# Minibinder variants against a Bacillota SLAP domain-containing protein

A tryptophan sat at the heart of the binding site on the target, a SLAP domain-containing protein from Bacillota. Around it lay helices bearing arginines and aspartates, a face of β-strands, and a loop carrying a histidine.

Target sequence: MQRLIFESAWDRTIDARDRERIKHVFEQANEKDKPLRPFLLLNQAHNHLGDLLITVLIQNGLETDWILHNQTLTYYEANTPIATETFSDKRLAIPSKCSMPWTFIFPKKTMQQEPNFKEGKLRSTSLNEI

Starting minibinder, 78 residues: SKLERAQREVRRLVKKFSKDLSPRNMLWGLLALAQQMFGEIEDDEDVSEAEKFAIKDGVFKLGVELGKPFWAIVYAQQ

The predicted pose of the binder on its target:
Amino acid sequence: MQRLIFESAWDRTIDARDRERIKHVFEQANEKDKPLRPFLLLNQAHNHLGDLLITVLIQNGLETDWILHNQTLTYYEANTPIATETFSDKRLAIPSKCSMPWTFIFPKKTMQQEPNFKEGKLRSTSLNEI
Amino acid sequence: SKLERAQREVRRLVKKFSKDLSPRNMLWGLLALAQQMFGEIEDDEDVSEAEKFAIKDGVFKLGVELGKPFWAIVYAQQ
Repeated sequence: MQRLIFESAWDRTIDARDRERIKHVFEQANEKDKPLRPFLLLNQAHNHLGDLLITVLIQNGLETDWILHNQTLTYYEANTPIATETFSDKRLAIPSKCSMPWTFIFPKKTMQQEPNFKEGKLRSTSLNEI
Repeated sequence: SKLERAQREVRRLVKKFSKDLSPRNMLWGLLALAQQMFGEIEDDEDVSEAEKFAIKDGVFKLGVELGKPFWAIVYAQQ
């Protein structure tokens, strides 16, 4: 049974209403007969520097911990790549059968095309994933 | 102090966001900033555990205070 967890910065800073919104999305994603998506999109925004903020629910459906080290991710809109960046953060260690929200920050300079925030999807393109 | 520096960054973000971004982007931006800052603080070998706690607590309290008007706007739009 999948569990929802919050990394400590999220746990300490998130407003109760956003926490409930994420809990609702998590419960819907874990309804019967739904395939578990590794990155379920929660929000898309720009920050004050023009960086792209892609917030997802990371979902580890495996029986082992999922450690995201040197993970190359691409944000797409309708199959068009918008930005690609490689991420490594020691807090990106998702225990077995846990879902955890996280924001991936794509620097403005990595924009290949201006986003319109429609049909967004985050996907892994790591060379080390074979 | 490191707490004062962290609080200045939160204020700078809110000031810029209020001019340039939607209220929802402001809220997500504040959360993303907290995520980054907490990670940087945990990796700083020169910061005592007591100082780490004070910085995290001060950033949290300021973010809640400055975020209140934007949360009200965002959730009123639902």

All structures were modelled, and computation, not experiment, decided whether a mutation strengthened binding, weakened it or left it alone.

In the starting design, binder helix 2 lay across target W10 and the strands, helix 1 met target N47 and H48, and helix 3 faced the charged stretch from target R12 to D18. Each design was made from the incumbent, the best design up to that point, and compared with it. Residues belong to the binder unless marked as the target's.

## 1. F17N

F17N, in helix 1, gave a poorer predicted binder and was dropped. The phenylalanine had rested against target N47. The mutant could not be placed reliably on the target, so it was only an inference that losing the ring loosened this edge of the interface in the starting background.

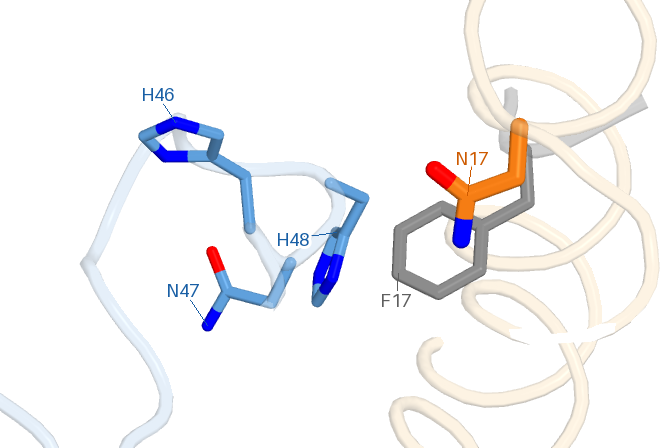
F17N, with the old side chain in gray, the new one in orange, and target H46, N47 and H48 in blue. These views use one predicted model apiece and draw its polar contacts as dashes; the description keeps to bonds found in a majority of the models.

## 2. L31S/Q35E

L31S/Q35E underperformed in silico by a wide margin and was discarded. In helix 2, L31 had packed against target W10, T13 and I14. Q35 had lain against target W102 and T103, with hydrogen bonds to target W10 and the T103 backbone, plus a backbone hydrogen bond to target R91.

No dependable complex emerged. Serine offers little hydrophobic surface, and glutamate replaces an amide's hydrogen-bond donor with a charge that is costly to bury, so either mutation could have been responsible.

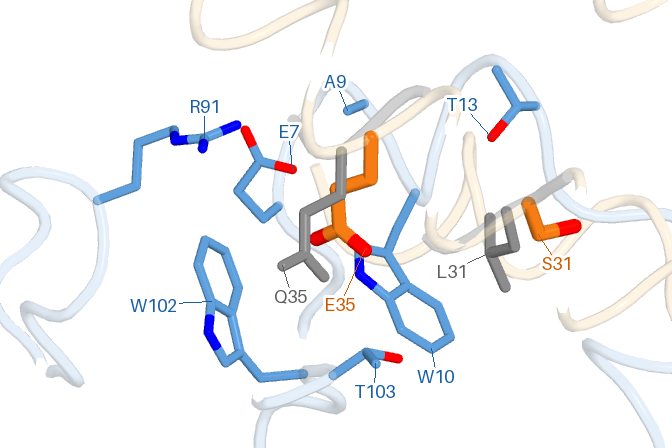
L31S/Q35E overlaid on the incumbent's pose, near target W10, T13, W102 and T103.

## 3. Q35Y

With Q35Y alone, the design was a far poorer predicted binder, and glutamine stayed. The model did not settle on a binding mode. A rigid aromatic ring probably could not fit where the slimmer amide had linked target W10 to the backbone of target T103.

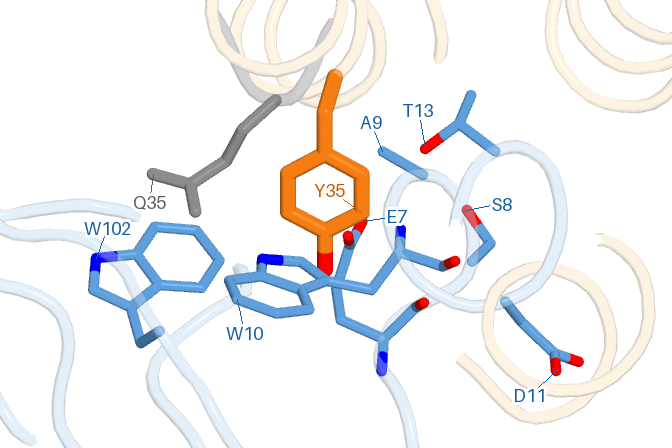
Q35Y superimposed on the incumbent's pose, among target A9, W10, T13 and W102.

## 4. Q35R

Q35R also underperformed badly in silico, leaving the starting design as the incumbent. Its placement was again uncertain. Arginine is flexible and donates hydrogen bonds, but it is longer than glutamine, charged, and lacks a side-chain acceptor. The variants at position 35 together suggested a need for a compact, neutral group that both donates and accepts.

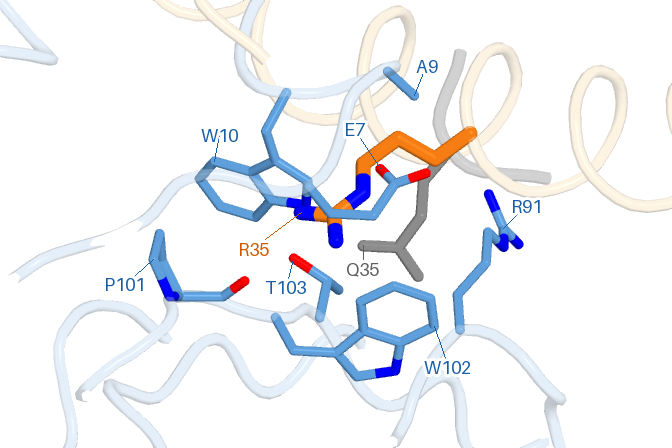
Q35R overlaid on the incumbent's pose, with target W10, R91, W102 and T103.

## 5. F53E

F53E, in helix 3, produced a better predicted binder and became the incumbent. The phenylalanine had made no consistent contact with the target, whereas the glutamate formed a salt bridge with target R12. An acid plausibly suited this spot all the more because the binder's own K56 had placed a positive charge near that arginine.

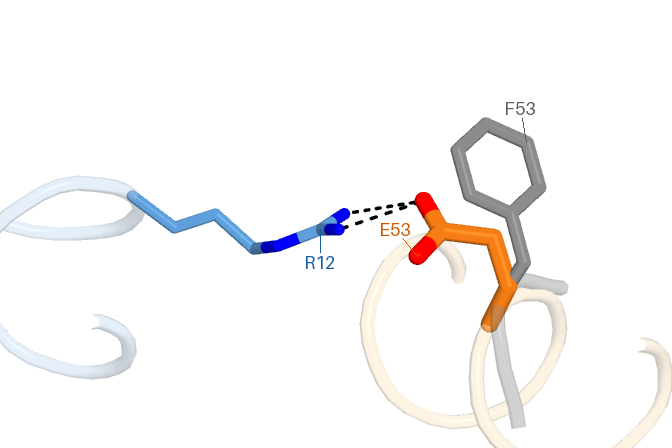
F53E beside target R12.

## 6. R24W/G39Y

The helix 2 pair R24W/G39Y made a much poorer predicted binder and was not kept. R24 had sat near the like-charged target R21, and G39 had only grazed target R91. Any relief from repulsion may have been outweighed by the difficulty of fitting large rings, but without a trustworthy structure or single mutants, neither could be singled out.

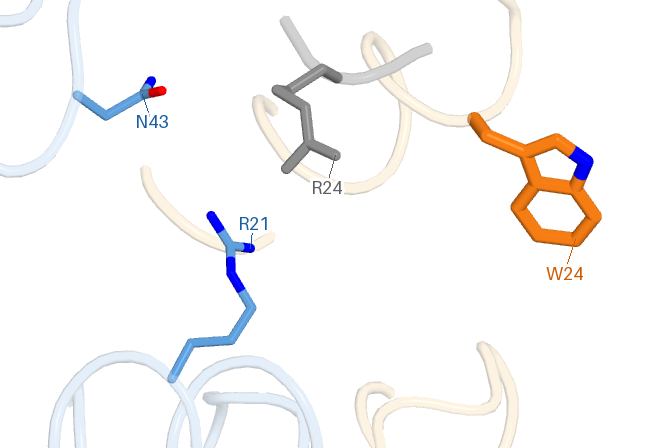
R24W superimposed on the incumbent's pose, near target R21 and N43.

## 7. G39D/Y75N

G39D/Y75N fell far short of the incumbent in silico and was set aside. In helix 3, Y75 had leaned on target R17 and hydrogen-bonded to target D18. Asparagine may have been too short to do the same, and aspartate may have crowded the glycine's position despite the positive target R91 nearby. The modelled complex was too uncertain to test either idea.

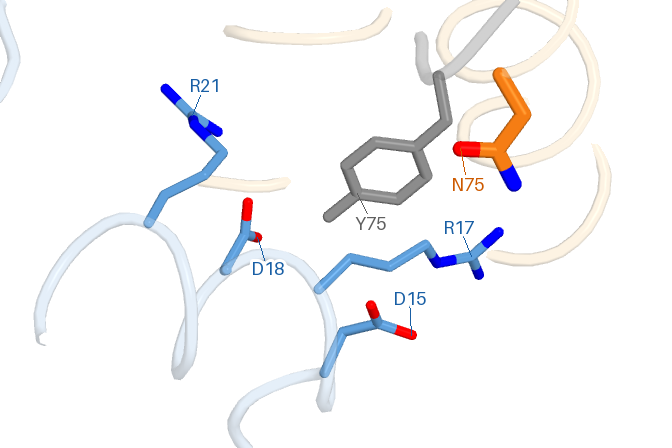
Y75N overlaid on the incumbent's pose, with target D15, R17, D18 and R21.

## 8. Q78D

Q78D left predicted binding essentially unchanged and was not carried forward. The C-terminal glutamine had only brushed target R21, and the aspartate found no lasting partner, although Y75 gained a hydrogen bond to the backbone of target D18. The chain end was perhaps too mobile to hold a salt bridge.

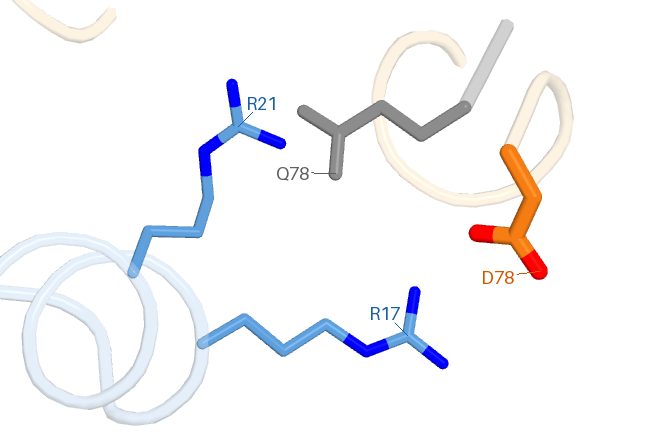
Q78D with target R17 and R21.

## 9. F17N/Y75E

F17N/Y75E greatly outperformed the incumbent in silico and replaced it, adding both mutations to F53E. Where F17 had simply packed along target H46, N47 and H48, N17 stayed against the latter two and hydrogen-bonded to the side chain and backbone of target H48. E75 still lay along target R17 but traded the tyrosine's hydrogen bond to target D18 for a salt bridge with that arginine. Elsewhere, W28 reached target I22, while E9 and L13 lost touch with target H48, and A32 with target L53.

F17N alone had underperformed in design 1, so its effect seemed to depend on context. The acids at positions 53 and 75 may have anchored the binder well enough for the asparagine's hydrogen bonds to form, but the gain could not be assigned to either new mutation alone.

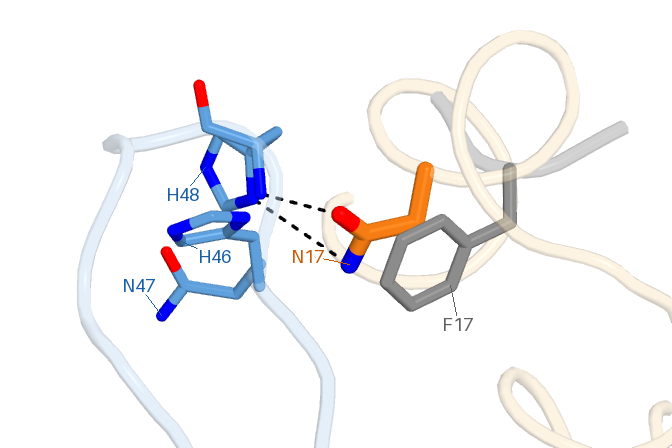
F17N alongside target H46, N47 and H48.

## 10. N17H/L31W

N17H/L31W was a far poorer predicted binder and was rejected. No reliable bound arrangement was found. Histidine may have missed the asparagine's hydrogen bonds to target H48, and tryptophan may have overfilled the leucine's space against target W10, T13 and I14. This design did not separate the two effects.

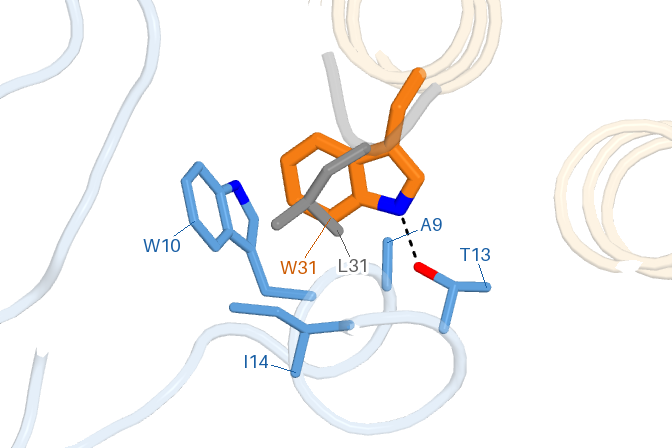
L31W superimposed on the incumbent's pose, among target A9, W10, T13 and I14.

## 11. E53L/E75K

E53L/E75K underperformed heavily in silico, so both glutamates were retained. L53 no longer engaged target R12, and K75, though still alongside target R17, put a like charge where a salt bridge had been. Packing of N17 on target N47 and of F38 on target T13 also disappeared. The result was consistent with these arginines favoring acidic partners, although each mutation's share was unknown.

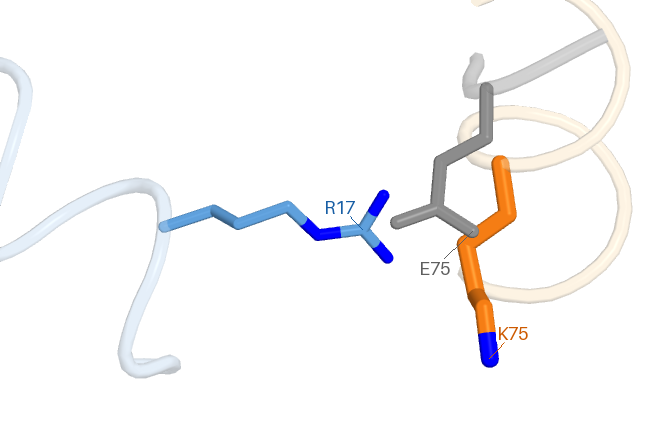
E75K next to target R17.

## 12. G29F/F38A

G29F/F38A, both in helix 2, yielded a better predicted binder and took over as the incumbent. F29 made only marginal contact with target L53, as the glycine had. A38 gave up the phenylalanine's packing against target A9, R12 and T13, retaining just a light touch on the first.

In helix 3, F60 now reached target A9 and V64 reached target T13, although K56 came near the like-charged target R12. L31 also lost contact with target T13. Removing the ring at position 38 might have let helix 3 settle closer, but the mixed contact changes did not reveal which mutation helped.

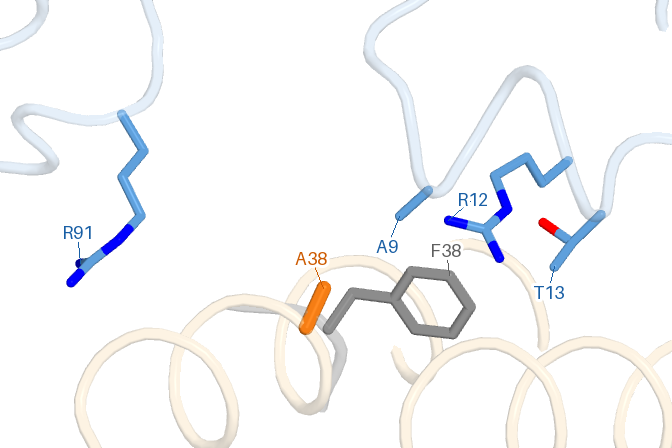
F38A with target A9, R12, T13 and R91.

## 13. N17H

On its own, N17H gave a much poorer predicted binder and was dropped. The model could not place it with any certainty. Histidine is also polar, but its larger ring probably could not reproduce the amide's hydrogen-bond geometry at target H48. This mutation could therefore have been enough to account for design 10, leaving the effect of L31W unresolved.

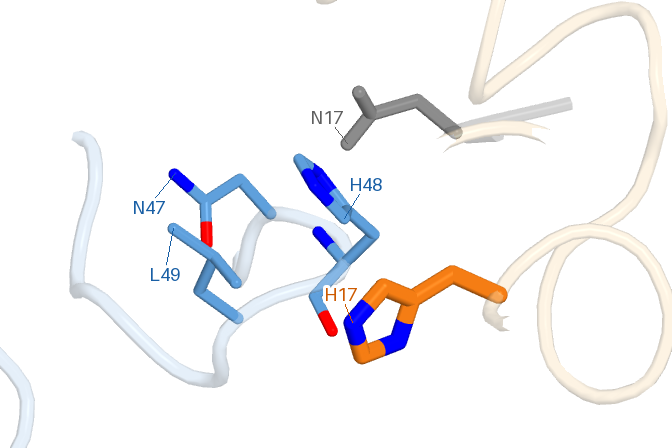
N17H overlaid on the incumbent's pose, near target N47, H48 and L49.

## 14. L31F/W71R

L31F/W71R performed about level with the incumbent in silico and did not replace it. F31 kept the leucine's contacts with target W10 and I14 and extended to target D18. In helix 3, W71 had covered target D15, R17 and D18, whereas R71 lay against target D15 and formed salt bridges with both aspartates. W28 picked up target L42, but R24 lost the salt bridge it had in the incumbent with target D18. Gains and losses may have cancelled, with R71 taking over a partner that was already engaged.

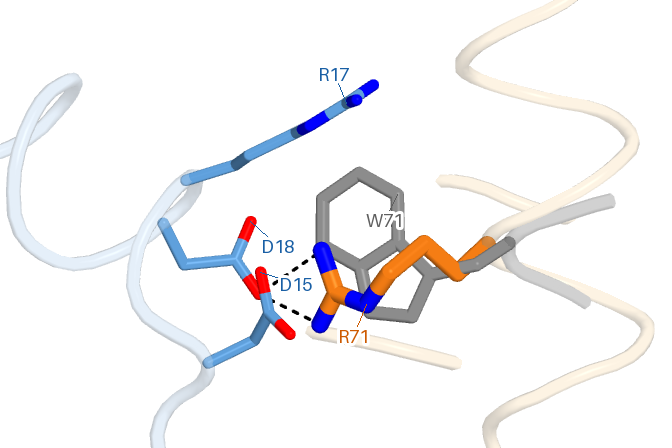
W71R facing target D15, R17 and D18.

## 15. W28Q

W28Q, in helix 2, underperformed in silico, and tryptophan stayed. The indole had spanned target W10, I22, N43 and T55 and hydrogen-bonded to target N43. Glutamine still touched that asparagine and found a hydrogen bond to target T55, but no longer reached the hydrophobic target W10 and I22. F29 gained contact with target N47, while N25 lost its hydrogen bond to target N43. A new polar bond apparently could not make up for the broad aromatic surface.

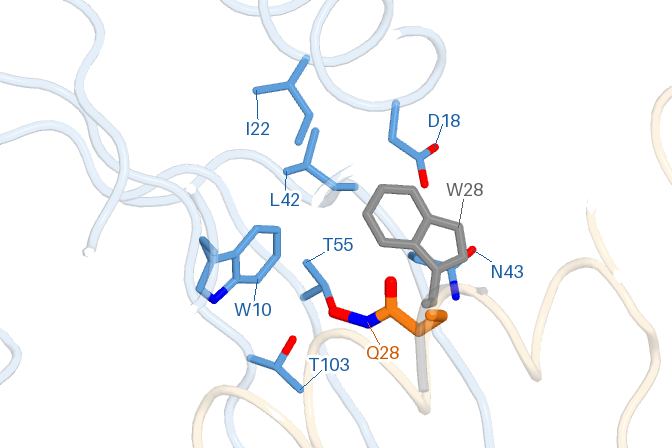
W28Q among target W10, I22, N43 and T55.

## 16. R24K

R24K resulted in a poorer predicted binder and was not kept. Lysine preserved the charge but lost the salt bridge to target D18 and only skimmed target R21. W28 moved toward target R21 and L42, losing its contact with target W10 and its hydrogen bond to target N43. F29 settled on target L53, and A34 left target T13. Arginine's longer reach and forked tip may have helped hold helix 2 in position.

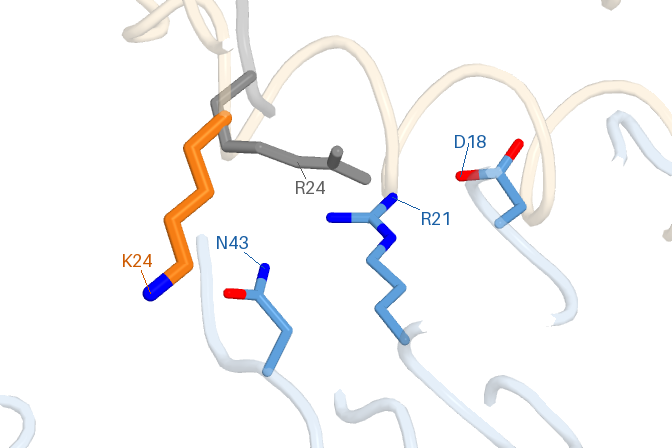
R24K with target D18, R21 and N43.

## 17. F29M

F29M underperformed sharply in silico and was discarded. It yielded no credible complex, although F29 had made only glancing contact with target L53 and earlier incumbents had managed with glycine there. The contacts did not explain so large a loss.

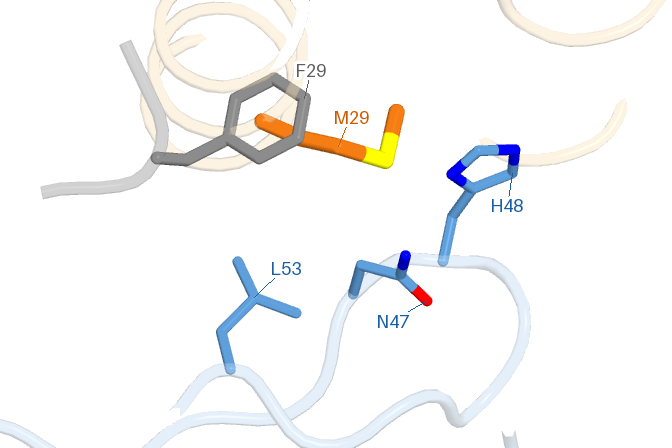
F29M superimposed on the incumbent's pose, near target N47, H48 and L53.

## 18. L21M/E75G

With L21M/E75G, the design was a far poorer predicted binder, and the incumbent stood. L21, in a loop, had scarcely met target H46, while E75 had packed and formed a salt bridge with target R17. Glycine cannot make that bridge and tends to destabilize helices, which made it a plausible cause, but the binding mode was unresolved and L21M could not be excluded.

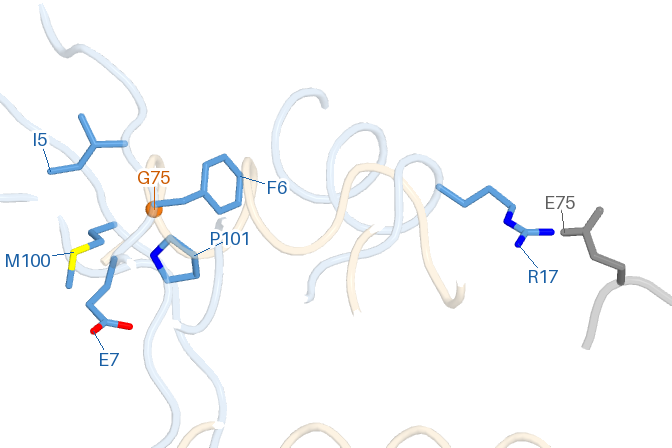
E75G overlaid on the incumbent's pose, with target I5, F6, E7, R17, M100 and P101.

## 19. L31I/A32H

L31I/A32H trailed far behind the incumbent in silico and was not adopted. L31 had rested on target W10 and I14, and A32 on target T103. The mutant had no well-defined position on the target. Histidine may have been too large for the alanine's place against the strand, and β-branched isoleucine may have fitted the helix or the interface less well than leucine.

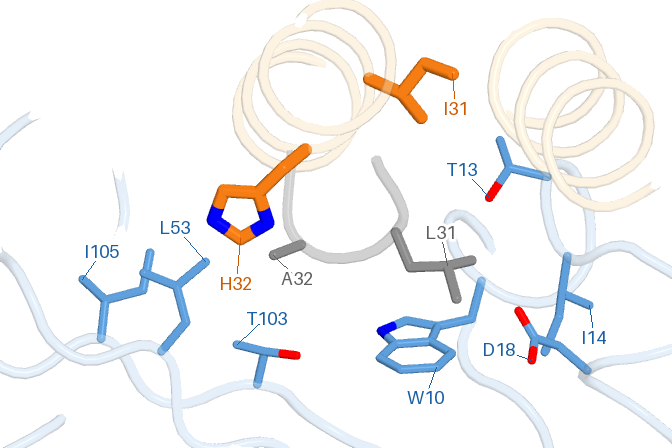
L31I/A32H superimposed on the incumbent's pose, among target W10, I14, L53, T103 and I105.

## The best design and the target's preferences

Design 12 ranked highest overall. It carried F17N/G29F/F38A/F53E/Y75E and was a far better predicted binder than the starting design.

Final sequence: SKLERAQREVRRLVKKNSKDLSPRNMLWFLLALAQQMAGEIEDDEDVSEAEKEAIKDGVFKLGVELGKPFWAIVEAQQ

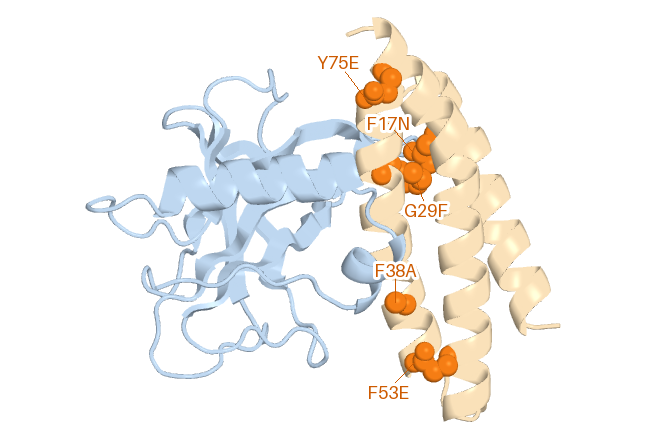
The whole final complex, with the target in pale blue, the binder in pale orange, and side chains that differ from the start as orange spheres.

The predictions favored a closely fitted helix 2 around target W10. That meant a broad aromatic at position 28, a neutral amide at 35 to link target W10 with the T103 backbone, and arginine over lysine at 24 to reach target D18. Leucine at 31 and alanine at 32 completed this core, though both were varied only in double mutants, and phenylalanine at 31 was tolerated alongside W71R. Phenylalanine at 29 and alanine at 38 were favored as a pair.

Around the core, the predictions favored glutamates at 53 and 75, opposite target R12 and R17, and with those in place, asparagine at 17 to hydrogen-bond with target H48. They disfavored tyrosine or arginine at 35, histidine at 17, glutamine at 28 and methionine at 29. Double mutants that enlarged G39 or A32, or stripped helix 3 of the acids facing the target's arginines, were also much poorer predicted binders.